The target is a bacterial glycoside hydrolase family 57 N-terminal domain-containing protein.

Target sequence: MKYLIHVEKIWNDVVWQNLLEFIRKQKKNCHLFLMAPQYEYQKAVLGYRGTKQELERVLKQRYKRLKVLKTEYNFKVGIHIHFCLWPEELVKEEKKRIFDKYQKWISGFFDIKSIAFGWFKLDGYLIYLCLNKSLEIKHYDFFAVNLHDYDLPISKLKIMENFLKDNLRILLR

Starting minibinder: GRREIKREIRRLERLLRALGAEGRAIVRAYRRVEAKPPGDDVQRELDRLEAQFEVVADQISPAVAALITERERLAASN

Folding the sequences together gives this model.
């Protein structure tokens, strides 16, 4: 079983420790999609209450730690981007600005080959931007379950339930 | 042609419904066994059910990918 983990909330110490424990156990079965310090999103949606500068400092520190652990555990990394204000309503210039900013920030830590967008939102222009950067879009993968870092710890029963929910949603059309 | 694509979509949907039912049955069995007093026999059965679920999951993922492909073919044939 592979785990596609959207890493959004590791500025929270409990979430961070739970993620560290999970990747220690699951190692190469993990694919972590790392969010840059998207301050407005993390403040409004995830309840971050610190300063923008503190968010950047903590994420830099923890992503440096993940770089060391990646060598030991052989997990994969990708980029996770949330667009504020629904991507379908953004003009192309704004999408490119946000994409380039956060792609560049994460690429300072890792050689990145994959990306997952928030709420799995996708359009033709985002596909084009990913092609220009040689990024594979990884919203679903074979034998994979989607998780957020803040869903951890998670039971095997819940993993199986989530796999069925995530993969059989296609029948609800 | 379009008729053949629609037939394949219906086949894949039926397959996924059957695999989904099988997966849910394994989850129900796992829940029942997990509720028993701990022991080596219980753990072996949980491991067996997890392995059985992985077999079902191995069939679900390709069928989902195929269904997406066929739906795209149908849309492109308009």
């Amino acid at each position: 079983m592979k785990y596609l983990i959207h890493v959004e909330k590791i500025w929270n110490d409990v979430v961070w420790q739970n993620l560290l424990e999970f990747i220690r156990k699951q190692k190469k079965n993990c694919h972590l999609f790392l969010m840059a310090p998207q301050y407005e999103y993390q403040k409004a949606v995830l309840g971050y209450r610190g300063t923008k500068q503190e968010l950047e400092r903590v994420l830099k520190q923890r992503y440096k730690r993940l770089k060391v652990l990646k060598t030991e555990y052989n997990f994969k990394v990708g980029i996770h981007i949330h667009f504020c204000l629904w991507p379908e309503e953004l003009v192309k210039e704004e999408k490119k600005r946000i994409f380039d900013k956060y792609q560049k920030w994460i690429s300072g830590f890792f050689d990145i080959k994959s990306i997952a967008f928030g709420w799995f939102k996708l359009d033709g222009y985002l596909i084009y931007l990913c092609l220009n950067k040689s990024l594979e879009i990884k919203h679903y993968d074979f034998f994979a379950v989607n998780l957020h870092d803040y869903d951890l710890p998670i039971s095997k029963l819940k993993i199986m339930e989530n796999f069925l929910k995530d993969n059989l949603r296609i029948l609800l059309r | 042609g379009r008729r053949e694509i629609k037939r394949e979509i219906r086949r894949l949907e039926r397959l996924l419904r059957a695999l989904g039912a099988e997966g849910r049955a394994i989850v129900r069995a796992y829940r029942r066994v997990e509720a028993k007093p701990p022991g080596d026999d219980v753990q072996r059965e949980l491991d067996r059910l997890e392995a059985q679920f992985e077999v079902v999951a191995d069939q679900i993922s390709p069928a989902v990918a195929a269904l997406i492909t066929e739906r795209e073919r149908l849309a492109a044939s308009n």

All structures and binding outcomes here come from a model, and none was measured.

## Round 1

G20H replaced a glycine in the binder's first helix that grazed target Leu168, and V64A shortened a second-helix valine resting on target Asn167 and Ile170. Computed binding was about level with the starting design, which remained the parent sequence. His20 packed against target Leu164 and Leu168, while Ala64 kept only faint contacts and some first-helix packing disappeared. Gains and losses may have cancelled.

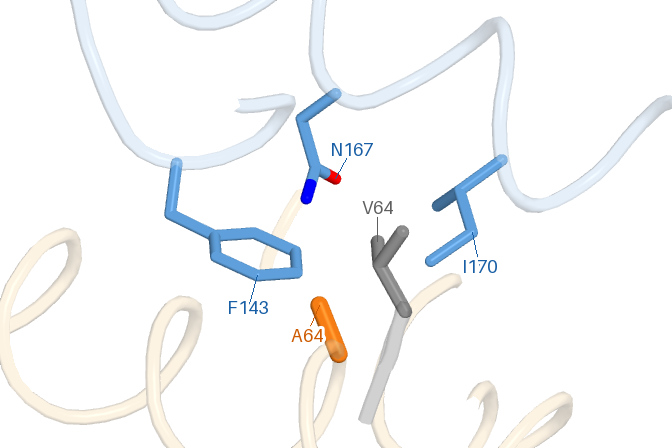
V64A beside target Phe143, Asn167 and Ile170, with the old side chain gray, the new one orange and target residues blue. Here and below, any dashes link polar atoms that lie close in one sampled model; a bond that most other predictions lack is treated as absent in the text.

## Round 2

R24Y changed a first-helix arginine that brushed target Leu164 and Leu168, and N78Q changed the last residue, which had no steady target contact. The pair was computed to be neutral and was not kept. Tyr24 settled on Leu164, apparently too little to matter here, and Gln78 stayed free.

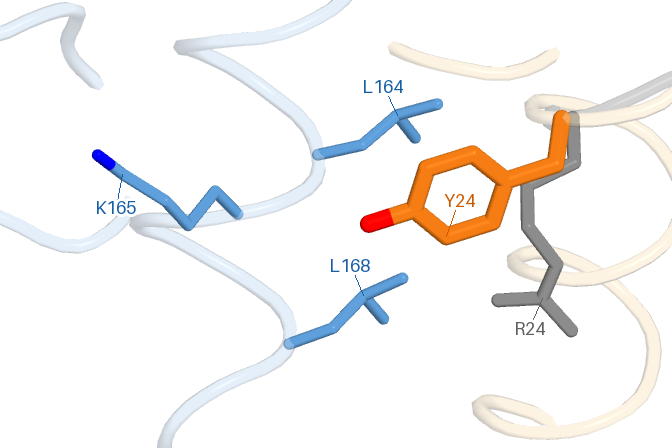
R24Y with target Leu164, Lys165 and Leu168.

## Round 3

R31A removed an arginine that lay on target Leu157 and formed a salt bridge with Glu161. S61L replaced a serine touching target Phe142. Predicted affinity hardly moved, and the parent sequence stood. Ala31 still reached Leu157, and Leu61 met target Phe143 and Phe163, so new hydrophobic packing may have offset the lost salt bridge.

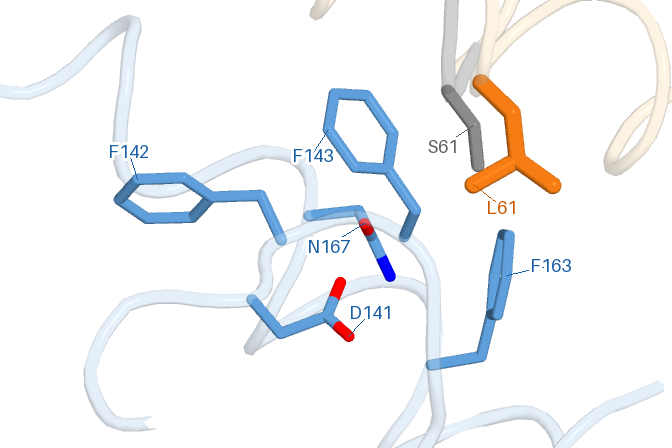
S61L near target Phe142, Phe143 and Phe163.

## Round 4

R17Q altered an arginine at the fringe of target Leu171. F53L replaced a second-helix ring nestled among target Met1, Met160, Phe163 and Leu164. Computed binding went down, and both were dropped. Gln17 was as peripheral as the arginine, but Leu53 held only Met160, suggesting that leucine could not fill the ring's space.

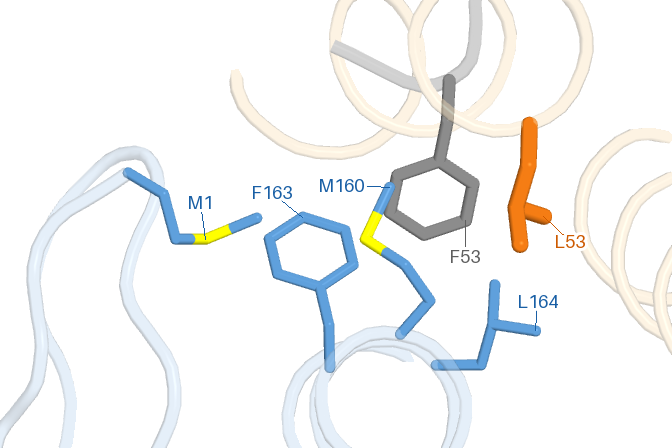
F53L among target Met1, Met160, Phe163 and Leu164.

## Round 5

F53I changed the same ring, and S61E put a charge where serine met target Phe142. The variant was far inferior by the score and was discarded. The binder shifted: Ile53 lay on target Lys156, Leu157 and Met160, Glu61 touched Met1, and binder Glu13 and Leu16 left Leu171. Losing the ring, placing a carboxylate near aromatic residues, or both may have unseated it.

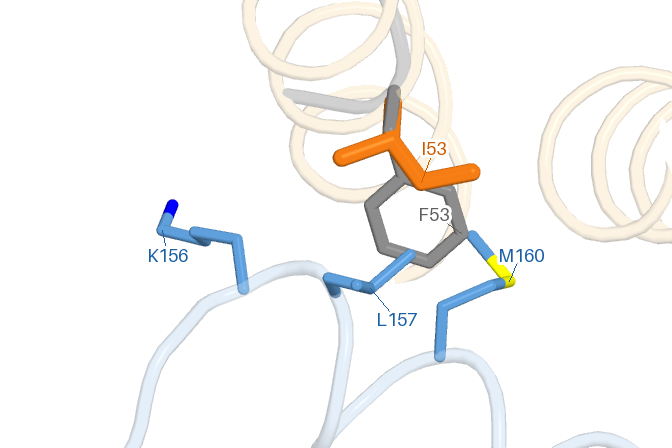
F53I with target Lys156, Leu157 and Met160, the parent binder overlaid on the variant's pose.

## Round 6

E50W replaced a second-helix glutamate that packed on target Lys156 and formed a salt bridge with it. R71E reversed the charge of an arginine that hydrogen-bonded to the backbone of target Ile170 but sat near the like-charged Arg173. Together they were expected to enhance affinity, giving a new parent sequence. Trp50 spread over target Lys156, Ile159 and Met160, while Glu71 only skimmed Ile170. The indole's broad nonpolar face is a plausible cause, though relief of charge repulsion may have contributed.

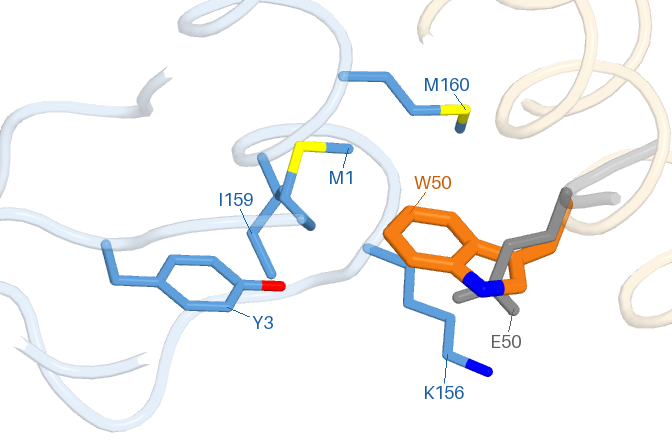
E50W with target Lys156, Ile159 and Met160.

## Round 7

F53M exchanged the ring again, A57Q enlarged an alanine against target Phe163, and L67K replaced a leucine on target Ile170. The set was computed to be unfavorable and was left behind. Gln57 added target Met1 and Lys67 hydrogen-bonded to the Ile170 backbone, but Met53 retained only Met160 and Leu164. Like leucine and isoleucine, it missed Phe163, hinting that this aromatic pairing mattered.

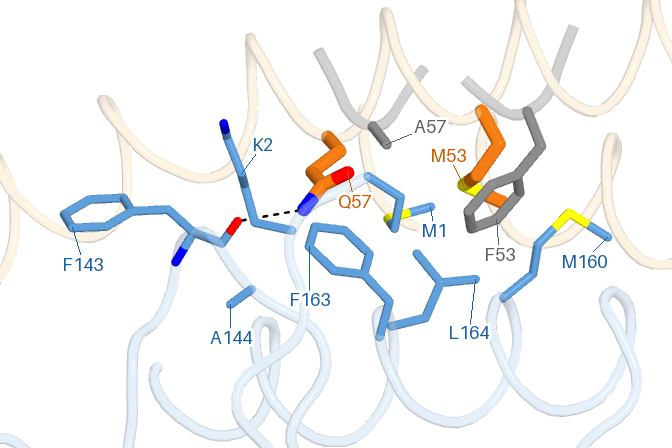
F53M and A57Q near target Met1, Met160, Phe163 and Leu164.

## Round 8

Y30F took the hydroxyl off a first-helix ring lying on target Leu157 and Met160, and D47E lengthened an aspartate that grazed target Lys156. The score was essentially unchanged, so neither was adopted. Phe30 preserved the packing and added Lys156, while Glu47 made no steady contact. The hydroxyl appeared dispensable.

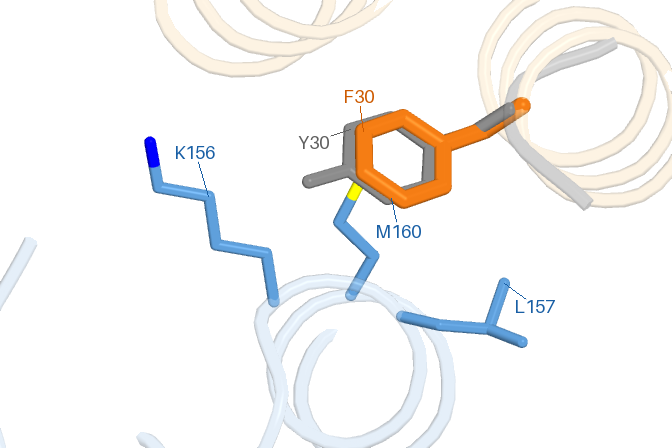
Y30F against target Lys156, Leu157 and Met160.

## Round 9

G23S and E34P changed first-helix residues that lightly touched target Leu164 and Leu157, respectively. Computed binding fell steeply, and the parent sequence was retained. The model could not place the variant reliably, leaving no contacts to interpret. Proline lacks the amide hydrogen used in helical hydrogen bonds, and serine may have crowded a tight spot.

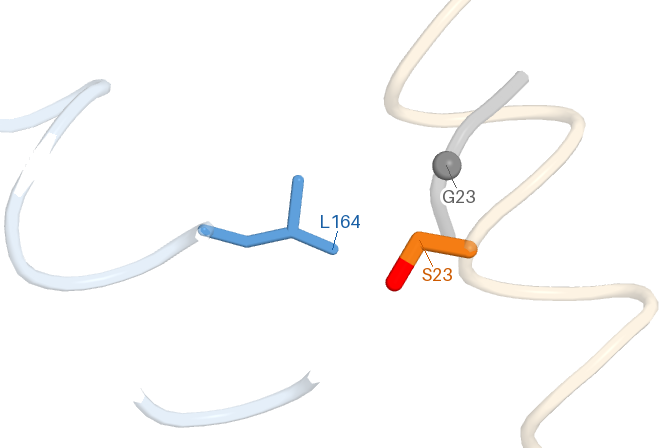
G23S beside target Leu164, with the variant overlaid on the parent's pose.

## Round 10

E13A and L16K replaced first-helix residues that both rested on target Leu171, with Leu16 also on Leu168. They were computed to make little difference and were not carried forward. Ala13 lost contact, but Lys16 kept both leucines and hydrogen-bonded to the Leu168 backbone. Lysine's hydrocarbon stem probably stood in for leucine.

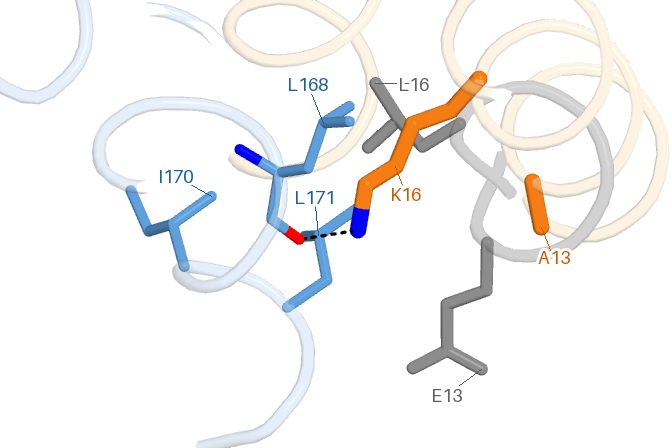
L16K and E13A with target Leu168, Ile170 and Leu171.

## Round 11

G23P replaced the glycine near target Leu164, and A57I enlarged the alanine on target Phe163. The pair was expected to reduce affinity and was set aside. Both new residues kept those contacts, but binder Glu13 and Leu16 lost their hold on the target. Proline may have distorted the first helix, or extra bulk at either site may have pushed the binder outward.

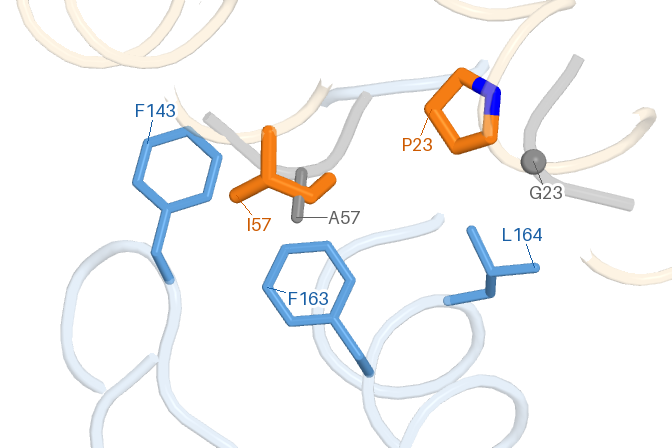
A57I and G23P with target Phe143, Phe163 and Leu164.

## Round 12

Y30R replaced the ring on target Leu157 and Met160, D47A trimmed the aspartate near target Lys156, and I60N replaced an isoleucine on target Phe163. This was computed to be strongly unfavorable, and the parent sequence stayed. No dependable binding pose emerged. Putting polar groups against hydrophobic surface from both helices is a likely explanation, though the mutations were not tested separately.

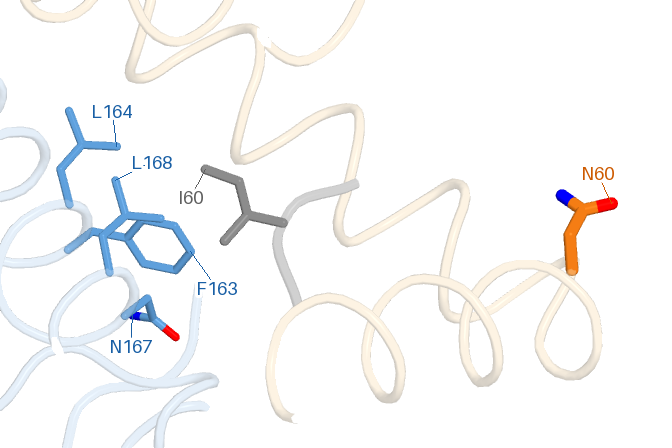
I60N near target Phe163, Leu164 and Asn167, with the variant overlaid on the parent's pose.

## Round 13

I68M changed an isoleucine on target Phe142 and Ile170, and E71Y replaced the glutamate skimming Ile170. Computed binding held roughly steady, and neither was kept. Met68 reproduced the packing, and Tyr71 lay on Ile170 and Arg173, hydrogen-bonding to the latter. The contacts do not explain why this brought no gain.

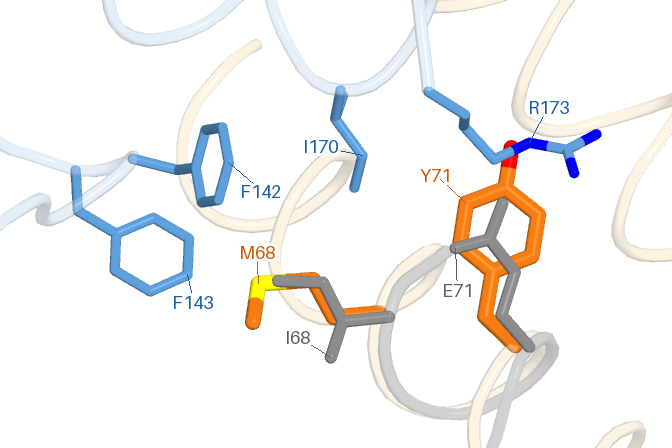
I68M and E71Y with target Phe142, Ile170 and Arg173.

## Round 14

E54L replaced a second-helix glutamate with no steady target contact, and E71R restored the original arginine beside target Ile170. Computed binding went up, and this became the parent sequence. Leu54 just reached target Met1 and Phe143, and Arg71 regained its backbone hydrogen bond. Binder Ala57 now packed on Phe143 and Ser61 hydrogen-bonded to its backbone, while a few other contacts lapsed. The helix may have seated better against this target loop, though neither mutation can be credited alone.

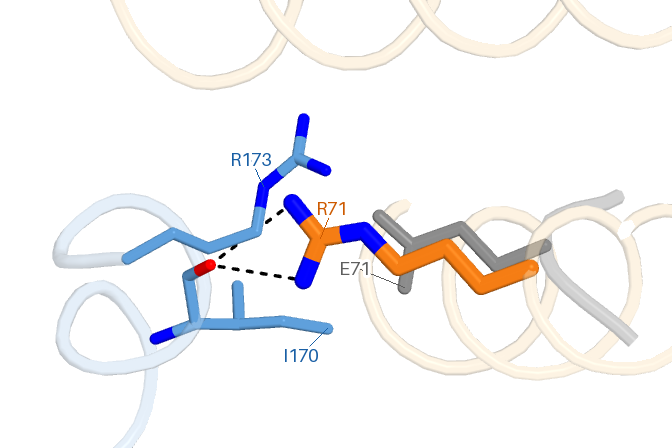
E71R with target Ile170 and Arg173.

## Round 15

D58Q changed an aspartate that brushed target Phe143, and R71Y replaced the arginine bonded to the Ile170 backbone. The variant was about equal by the score, leaving the parent sequence in place. Gln58 packed on Phe143, and Tyr71 traded the hydrogen bond for packing on target Ile170 and Arg173. Position 71 seemed to accept either arrangement.

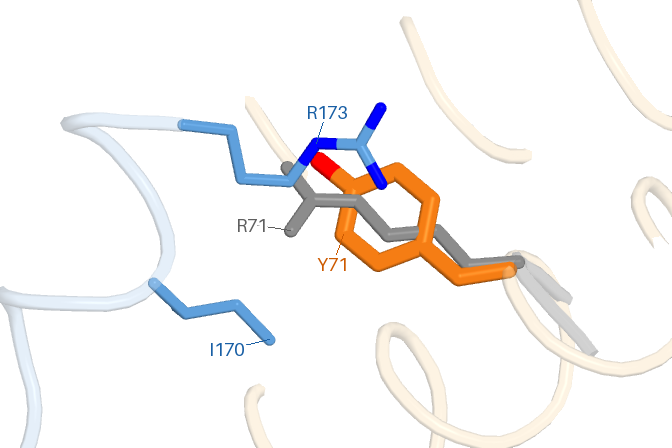
R71Y with target Ile170 and Arg173.

## Round 16

R24Y again replaced the arginine near target Leu164 and Leu168, D58L replaced the aspartate near target Phe143, and P62A removed a second-helix proline resting on target Phe142. The combination was superior by the score and was kept. Tyr24 covered both leucines, Leu58 packed on Phe143, Ala62 barely reached Phe142, and binder Val64 regained target Ile170. Nonpolar packing and a more regular helix could both have helped. R24Y had brought no evident gain in round 2, so the improvement may have depended on the other changes.

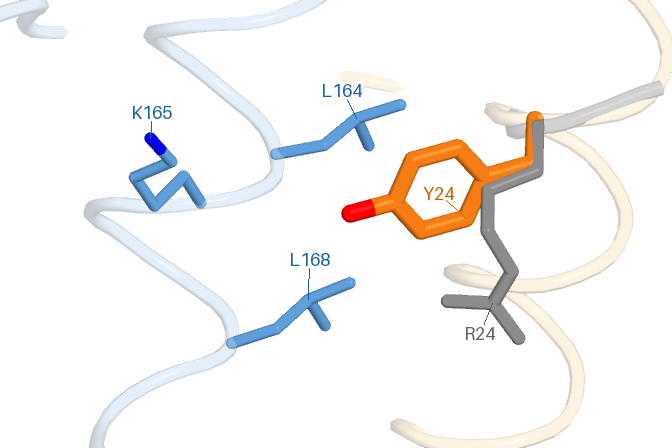
R24Y with target Leu164, Lys165 and Leu168.

## What the predictions favor

The best design came from round 16 and carried R24Y, E50W, E54L, D58L and P62A. It was far superior to the start by the score, with a confidently predicted interface.

Final sequence: GRREIKREIRRLERLLRALGAEGYAIVRAYRRVEAKPPGDDVQRELDRLWAQFLVVALQISAAVAALITERERLAASN

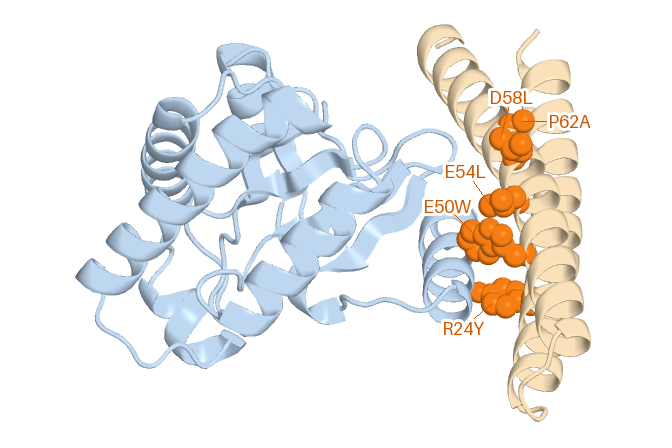
The final complex, with the target pale blue, the binder pale orange and side chains that differ from the start as orange spheres.

The predictions favored broad nonpolar coverage of the target's helical face from Lys156 to Leu171. Binder Phe53 sat on Met160, Phe163 and Leu164, and every variant lacking it fared worse. Around it, the model favored tryptophan at binder position 50, an aromatic ring at 30 and hydrophobic Ile60, with Tyr24 covering target Leu164 and Leu168.

Against the target's Phe142 and Phe143 loop, the favored design had leucines in place of acids at binder positions 54 and 58, a small Ala57, and Ser61 making a backbone hydrogen bond. Binder Val64, Leu67 and Ile68 surrounded target Ile170, while positions 13, 16, 31 and 71 tolerated varied side chains.

The predictions argued against prolines in the first helix, larger residues at 23 or 57, and arginine at 30, asparagine at 60 or glutamate at 61. Each was tested only alongside other mutations, so these cautions remain inferences.